Side-chain swaps in a minibinder against an Arthrobacter nuclear transport factor 2 family protein

The target was a nuclear transport factor 2 family protein from Arthrobacter.

Target sequence: MVGSNFDGVVERLRAALAELMKGDPAPSQALFAKTDNVTLANPLGGVSQGWDNVAASIAKAAAIYRDGEVVSLENCATAVVGDLAYVVLIERFRVRVSGRADLDDVALRTTNIYRRDGNEWLLVHRQADTRVSAQAPESVAH

Starting binder sequence: MSYAYMYINVEAFSESERASLREILQQLLRILEDDDEDEEDDEQYRARKQSLLDNLEEAERLREEDQ

Folding the sequences together gives this model.
Amino acid sequence: MVGSNFDGVVERLRAALAELMKGDPAPSQALFAKTDNVTLANPLGGVSQGWDNVAASIAKAAAIYRDGEVVSLENCATAVVGDLAYVVLIERFRVRVSGRADLDDVALRTTNIYRRDGNEWLLVHRQADTRVSAQAPESVAH
Amino acid sequence: MSYAYMYINVEAFSESERASLREILQQLLRILEDDDEDEEDDEQYRARKQSLLDNLEEAERLREEDQ
């Protein structure tokens, strides 16, 4: 796991999500600190705690995704507060869910809390909620 | 150790990290109040952020009672 500064964490997340959308959980699993205190919350409830449980949850998600891509990551809010930081994103994907014929559009609003670990930033909490609206693209503009 | 209150394991954070986490969660809640363009699922999103803050505050309360 290599991180240079906080500005690079979104690009690492994008790369990991791109592989997740193709069914490969490993890059996403590697974003999380390997500790007992990390958490991942899914849109329909349920919280995985500890790296092993988080990794299992990510693997379950990867198992259902095929042929997908990251359409966009919109950075809604970012701040560093001491040795913690957060990024709020709108994550948009196009991906095939196993057992379906067509690619689906998926939008999630995510809250990502990182902790500094030496020269890198690792996720300690990620919460994904079903996205309800796009910010800039769905303005009532024509 | 149930799943009802396990959004963030506050015991794994130092005192200064908990202060930073509280500030982060408060900032996140204020951002939601200032941005009204997100519609019908804003209430659930806000509730999840408030639940994280509530979890942190409860853990701090228990630490104070424990002494």

All structures and binding effects here were computed, not measured.

1. The first variant combined the binder swaps E17→N and D35→L, and the model said they weakened the interface. E17, in the binder's first helix, had formed a salt bridge with target R115, while D35, further along that helix, had no stable contact. The variant could not be placed reliably on the target. Neutral asparagine cannot form a salt bridge, which was a plausible cause, although the swaps were not tested separately. The starting sequence remained the working design.

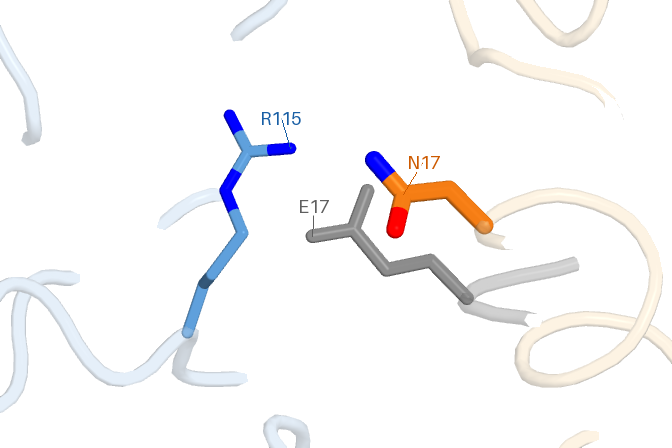
E17→N near target R115, with the variant overlaid on the earlier pose, the old side chain in gray, the new one in orange and the target residue in blue. In every panel, a dashed line is a polar contact in that particular model; a bond that most other predictions lack is treated as absent in the text.

2. The D66→E variant looked like a wash in the predictions. This position lay at the end of the binder's second helix, where neither acidic side chain kept hold of the target, so an extra methylene presumably had little to act on. The swap was not kept.

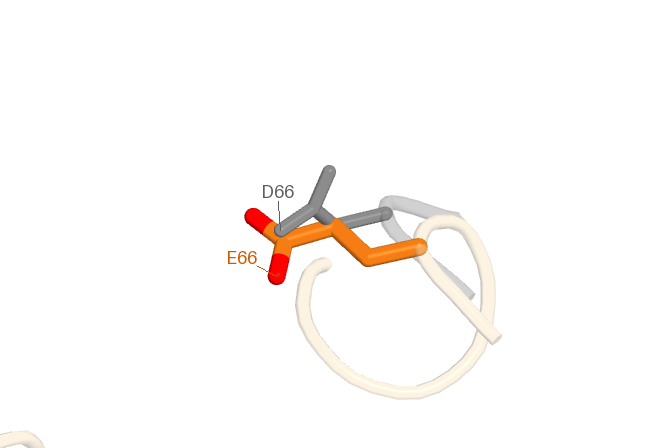
D66→E, with no target residue close enough to be drawn.

3. Together, N9→S and E17→Y lowered the binder's predicted affinity. The binder's loop residue N9 had rested against target N37 and Q49, and serine offered less reach. Tyrosine at 17 replaced the charged partner of target R115 with a neutral ring. Either change could have mattered, and no dependable pose emerged to tell them apart. Both were dropped.

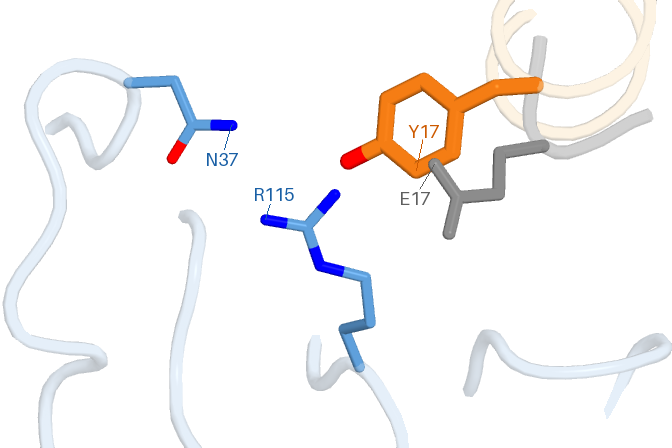
E17→Y overlaid on the earlier pose, with target N37 and R115.

4. Relative to the working design, Y45→N made a poorer predicted binder. From the second helix, Y45 had leaned on target R109 and hydrogen-bonded to target T111. Asparagine can also form hydrogen bonds, but it is shorter and has no broad ring to lay against an arginine. That may explain why the variant found no clear binding position. Tyrosine stayed.

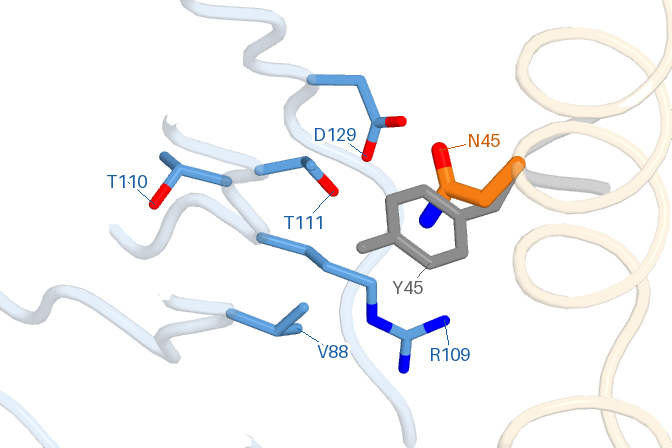
Y45→N beside target V88, R109, T111 and D129.

5. Bearing E17→W and Y45→F, the binder was predicted to bind less strongly, and its placement became uncertain. Tryptophan removed the charge facing target R115, while phenylalanine kept the ring at 45 but lacked the hydroxyl for bonding to target T111. Each swap thus gave up polar chemistry, and the cost could not be divided between them. Neither was retained.

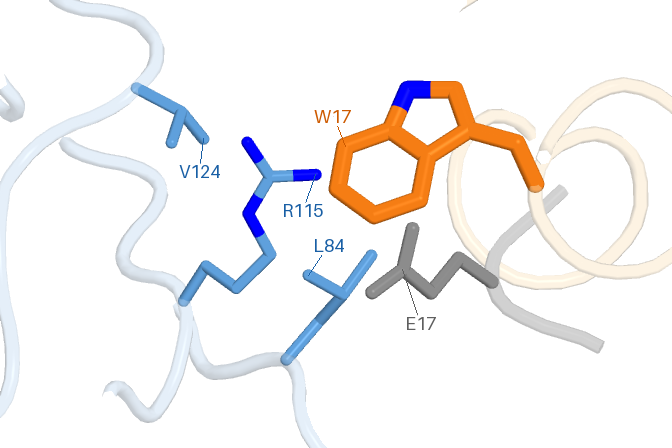
E17→W superimposed on the earlier pose, with target L84, R115 and V124.

6. With A4→G, computed binding held. Position 4 lay in the binder's N-terminal loop and made no lasting contact as either alanine or glycine. Removing the methyl group seemed to cost the interface nothing, and the working design stayed as it was.

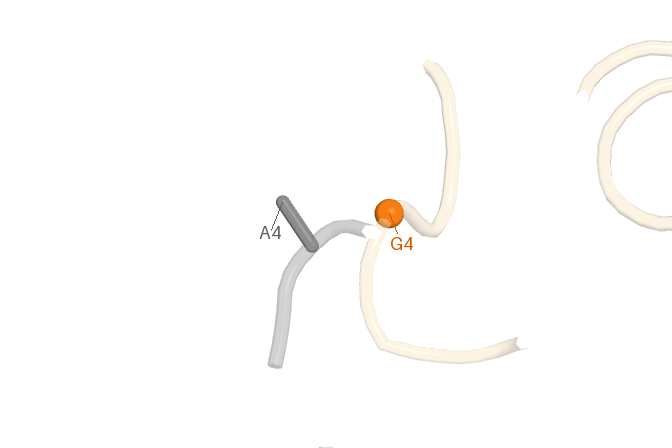
A4→G, with the old binder overlaid on the new pose and no target residue near enough to show.

7. The model said that E17→D with I24→Y weakened the interface. I24, in the first helix, had nestled among target V81, L84, A85 and Y86, a largely hydrophobic patch that a bulky tyrosine might have crowded. Aspartate kept the negative charge at 17 but shortened its reach toward target R115. Without a trustworthy pose, both explanations remained guesses. The pair was discarded.

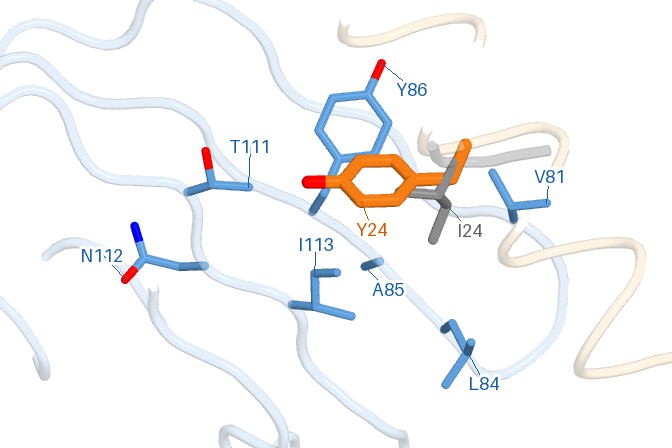
I24→Y overlaid on the earlier pose, among target residues including V81, L84, A85 and Y86.

8. The variant carrying I31→G and D41→P looked like a step backward in the predictions, with no settled binding position. Binder I31 had only grazed target A77 and Y86, and the loop residue D41 had just brushed target V132, so lost contacts explained little. The cause may have lain in the backbone, since glycine tends to destabilize a helix and proline restricts the shapes a loop can take. Neither swap was kept.

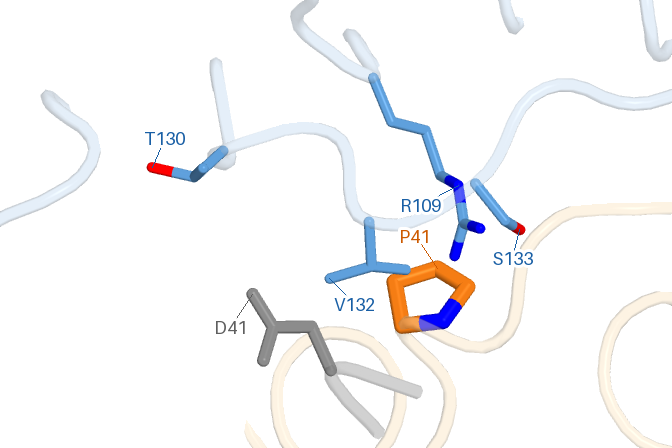
D41→P set onto the earlier pose, with target R109, T130, V132 and S133.

9. L28→I reduced the binder's modelled affinity. L28, in the first helix, had pressed against the ring of target Y86, whereas the variant could not be positioned with confidence. Isoleucine is the same size as leucine but branches closer to the backbone, so the result suggested that shape mattered here as well as hydrophobicity. Leucine stayed.

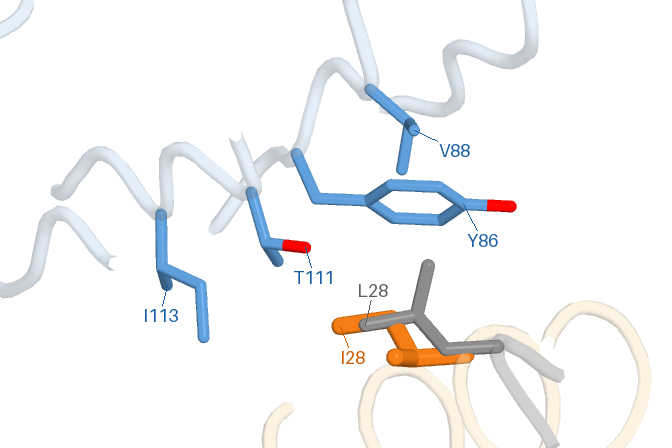
L28→I with target Y86, V88, T111 and I113.

10. Relative to the working design, D35→E with R48→Y made a far better predicted binder. Where D35 had lacked a steady partner, the longer glutamate formed salt bridges with target R109 and R131. In the second helix, R48 had hydrogen-bonded to the backbone of target P43, lain against Q127 and D129, and paired with the charge of D129. Tyrosine instead lay against target T111 and Q127 and hydrogen-bonded to T111. The pose also shifted: binder L28 reached target T111 and binder Q44 hydrogen-bonded to target T130, while binder D42 lost its salt bridge to R109 and binder Y45 let go of R109 and T111. The new charge pairing and ring packing plausibly outweighed those losses, though neither swap could be credited alone. Both entered the working design.

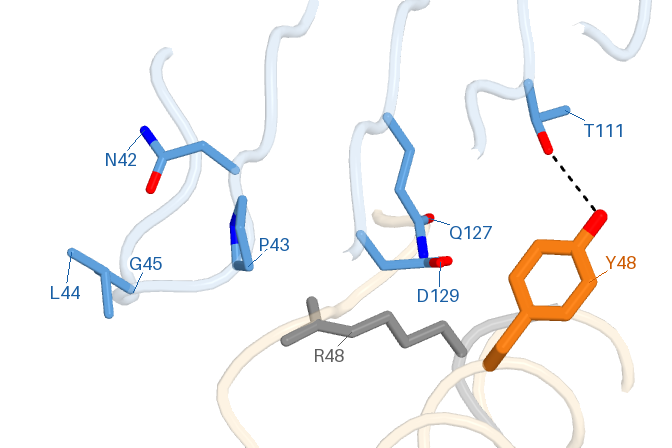
R48→Y among target residues including P43, T111, Q127 and D129.

11. Bearing M6→I and Q27→H, the binder was expected to bind far less strongly, and no reliable pose was found. The loop residue M6 had only skimmed target H125 and Q127, whereas Q27, in the first helix, had both packed against and hydrogen-bonded to target Y86. A rigid histidine ring may have been unable to match glutamine's geometry, but this variant did not isolate that effect. The pair was dropped.

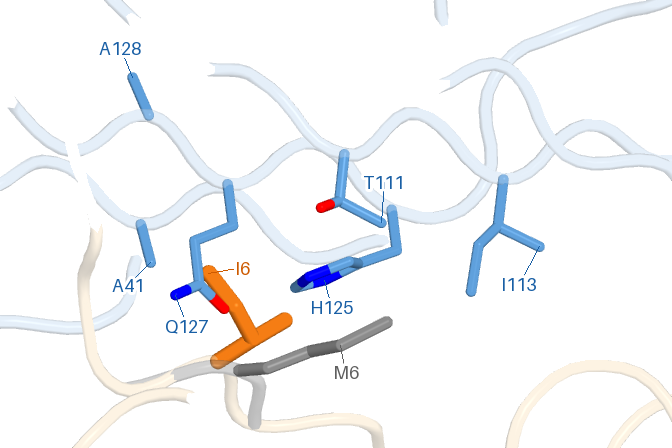
M6→I overlaid on the earlier pose, near target residues including T111, I113, H125 and Q127.

12. With A4→G, now made on the updated working design, predicted binding improved. Position 4 still had no stable contact before or after, and binder Q44 lost its hydrogen bonding to target T130, so the contacts did not explain the gain. The same swap had been neutral in the starting sequence, hinting that its effect depended on the rest of the binder. G4 was carried forward.

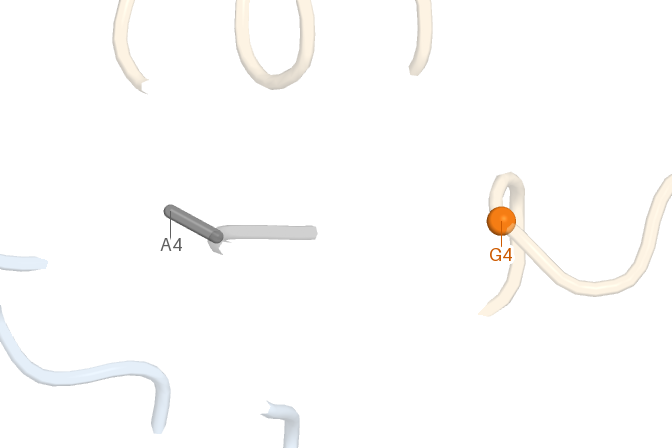
A4→G, with the previous binder superimposed on the new pose and no target residue within drawing range.

13. The model said that Y3→G with E39→F strengthened the interface. Position 3 had no steady contact in either form. E39, in the loop between the helices, had lain along target R131 and formed a salt bridge with it, and phenylalanine kept only the packing. An aromatic ring can sit favorably against arginine's flat, charged end, which may have compensated, although removing the tyrosine at 3 could also have contributed. Both swaps joined the working design.

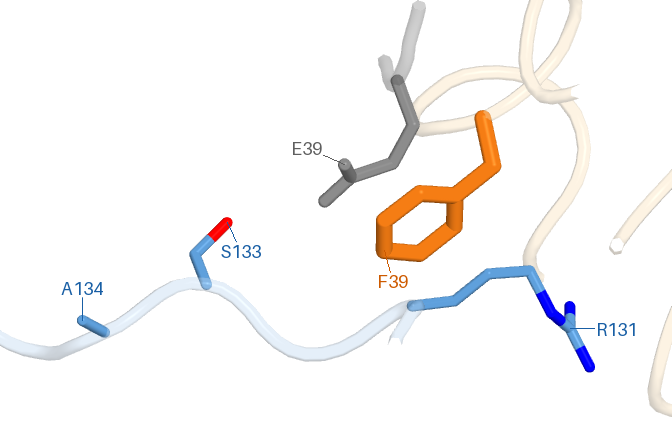
E39→F beside target R131, S133 and A134.

14. The variant with F39→W and D42→M looked like an even trade in the predictions. The larger tryptophan spread from target R131 onto R109, D129 and T130, but methionine gave up the contact that D42 had made with R131. Elsewhere, binder Y5 met target V47 and binder Q44 came away from target P43. Gains and losses may have cancelled, and the working design was unchanged.

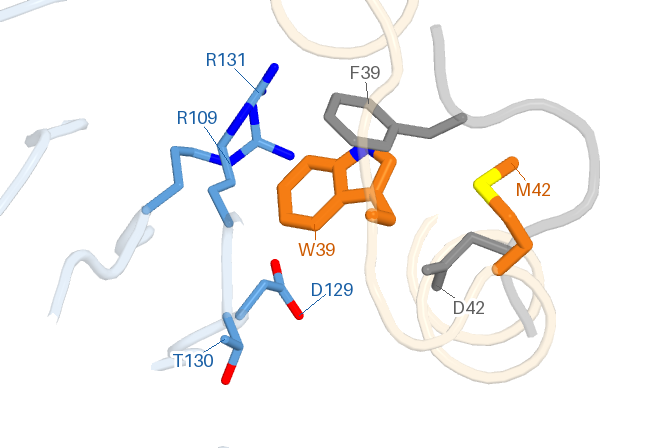
F39→W and D42→M with target R109, D129, T130 and R131, the old binder overlaid on the new pose.

15. On its own, M6→I left predicted affinity about where it had been. Isoleucine settled against target T111, H125 and Q127, where methionine had made no lasting contact. Smaller exchanges followed, including binder Q44 replacing binder D42 against target R131, but they brought no net benefit and the swap was not kept. This pointed to Q27→H as the likelier cause of the drop in variant 11, though the working design had changed in between.

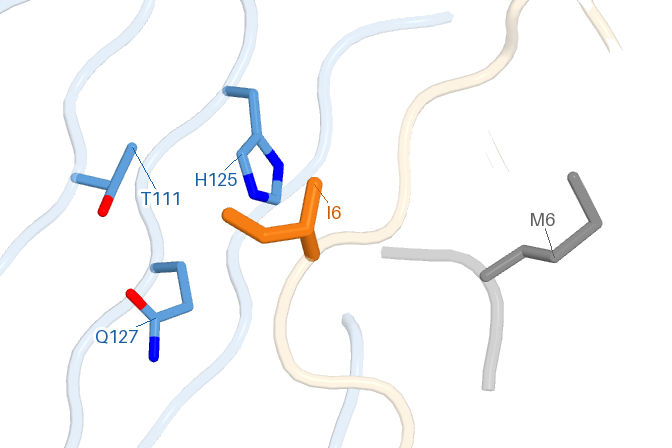
M6→I with target T111, H125 and Q127, the old binder set onto the new pose.

16. Relative to the working design, Y48→W made a far poorer predicted binder. By this stage, Y48 sat against target T111, H125 and Q127 and hydrogen-bonded to H125. Tryptophan touched target R109 and Q127, losing the hydrogen bond and the rest of that packing. Since this was a lone swap, it suggested that the site suited tyrosine's smaller ring and hydroxyl, and that being aromatic was not enough. Tyrosine stayed.

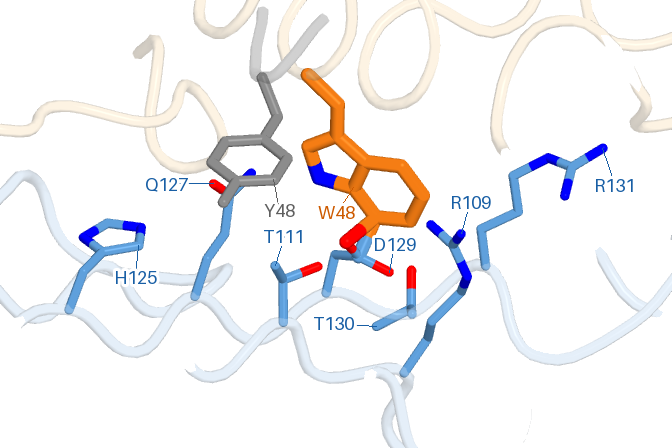
Y48→W among target residues including R109, T111, H125 and Q127.

17. Bearing E23→Q, the binder was computed to bind with much the same strength. Both side chains rested on target V81 from the first helix. Valine offers no charge to pair with, so the contact probably relied on the carbon stem that glutamate and glutamine share. The working design kept E23.

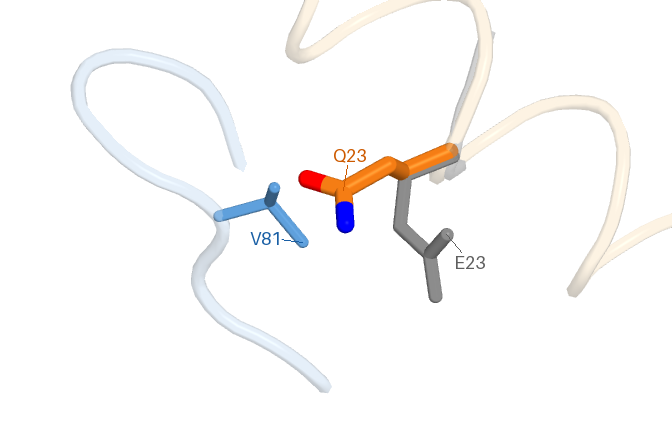
E23→Q next to target V81.

18. With the reversal G4→A, predicted binding held. Glycine had made only glancing contact with target V47, and alanine had no steady partner. Restoring the methyl group did not undo the gain of variant 12, so the case for glycine here was weak and dependent on context. G4 remained in the working design.

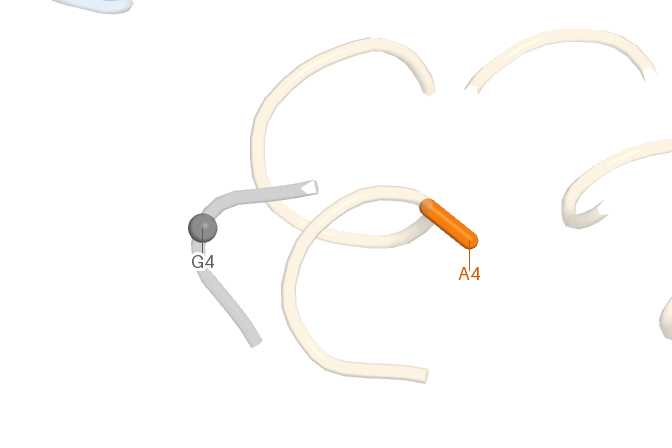
G4→A, with the old binder overlaid on the new pose and no target residue close enough to appear.

19. The model said that L21→F with D38→E left the interface about as strong as before. In the first helix, phenylalanine lay against target L84 as leucine had, and the longer glutamate reached target S133. The N-terminal loop traded contacts: binder Y5 met target A41 and binder M6 met target I113 and H125, while binder Y7 lost its hold on target T39, A41 and V47. These changes apparently balanced, and neither swap was kept.

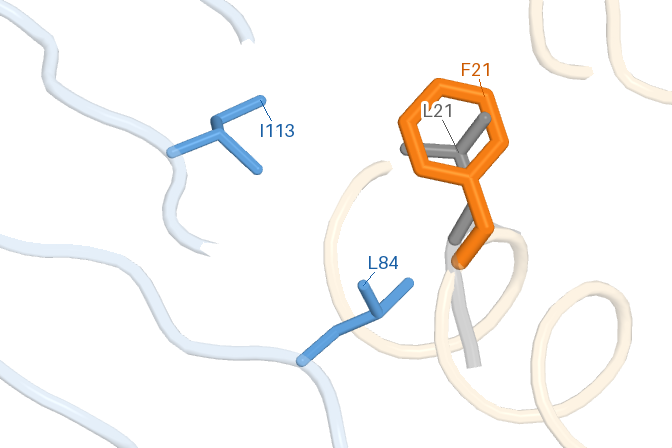
L21→F with target L84 and I113.

The best design overall was variant 13, which carried Y3→G, A4→G, D35→E, E39→F and R48→Y. It was predicted to bind far better than the starting design, and its interface was modelled with confidence.

Final binder sequence: MSGGYMYINVEAFSESERASLREILQQLLRILEDEDEDFEDDEQYRAYKQSLLDNLEEAERLREEDQ

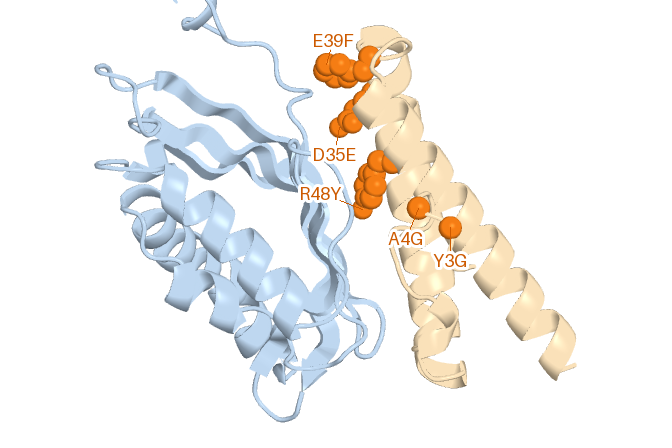
The final complex, with the target in pale blue, the binder in pale orange and the side chains that differ from the start as orange spheres.

The predictions favored a binder that covered the target's strands with closely fitting hydrophobic side chains. Binder F13, L21, I24, L28 and I31 supplied that cover around target L84 and Y86. Position 28 preferred leucine to isoleucine, whereas position 21 accepted phenylalanine in a paired swap. Polar contacts flanked this patch, with binder S20 bonding to the backbone of target V81, binder Q27 to target Y86, and binder E17 pairing with target R115. Every variant that replaced E17 was predicted to bind worse, although each also carried another swap.

Elsewhere, the predictions favored tyrosine at binder position 48, against target T111, H125 and Q127, and glutamate at 35, reaching target R109 and R131. These arrived together in the largest predicted gain. An aromatic ring at binder position 39 also appeared to suit target R131. The results argued against tryptophan at 48 and, in the starting pose, asparagine at 45. Paired swaps cast less certain doubt on tyrosine at 24, histidine at 27, glycine at 31 and proline at 41. Extra loop contacts did not by themselves raise predicted affinity, which seemed to depend more on well-fitted side chains over the strands and on acids long enough to reach the target's arginines.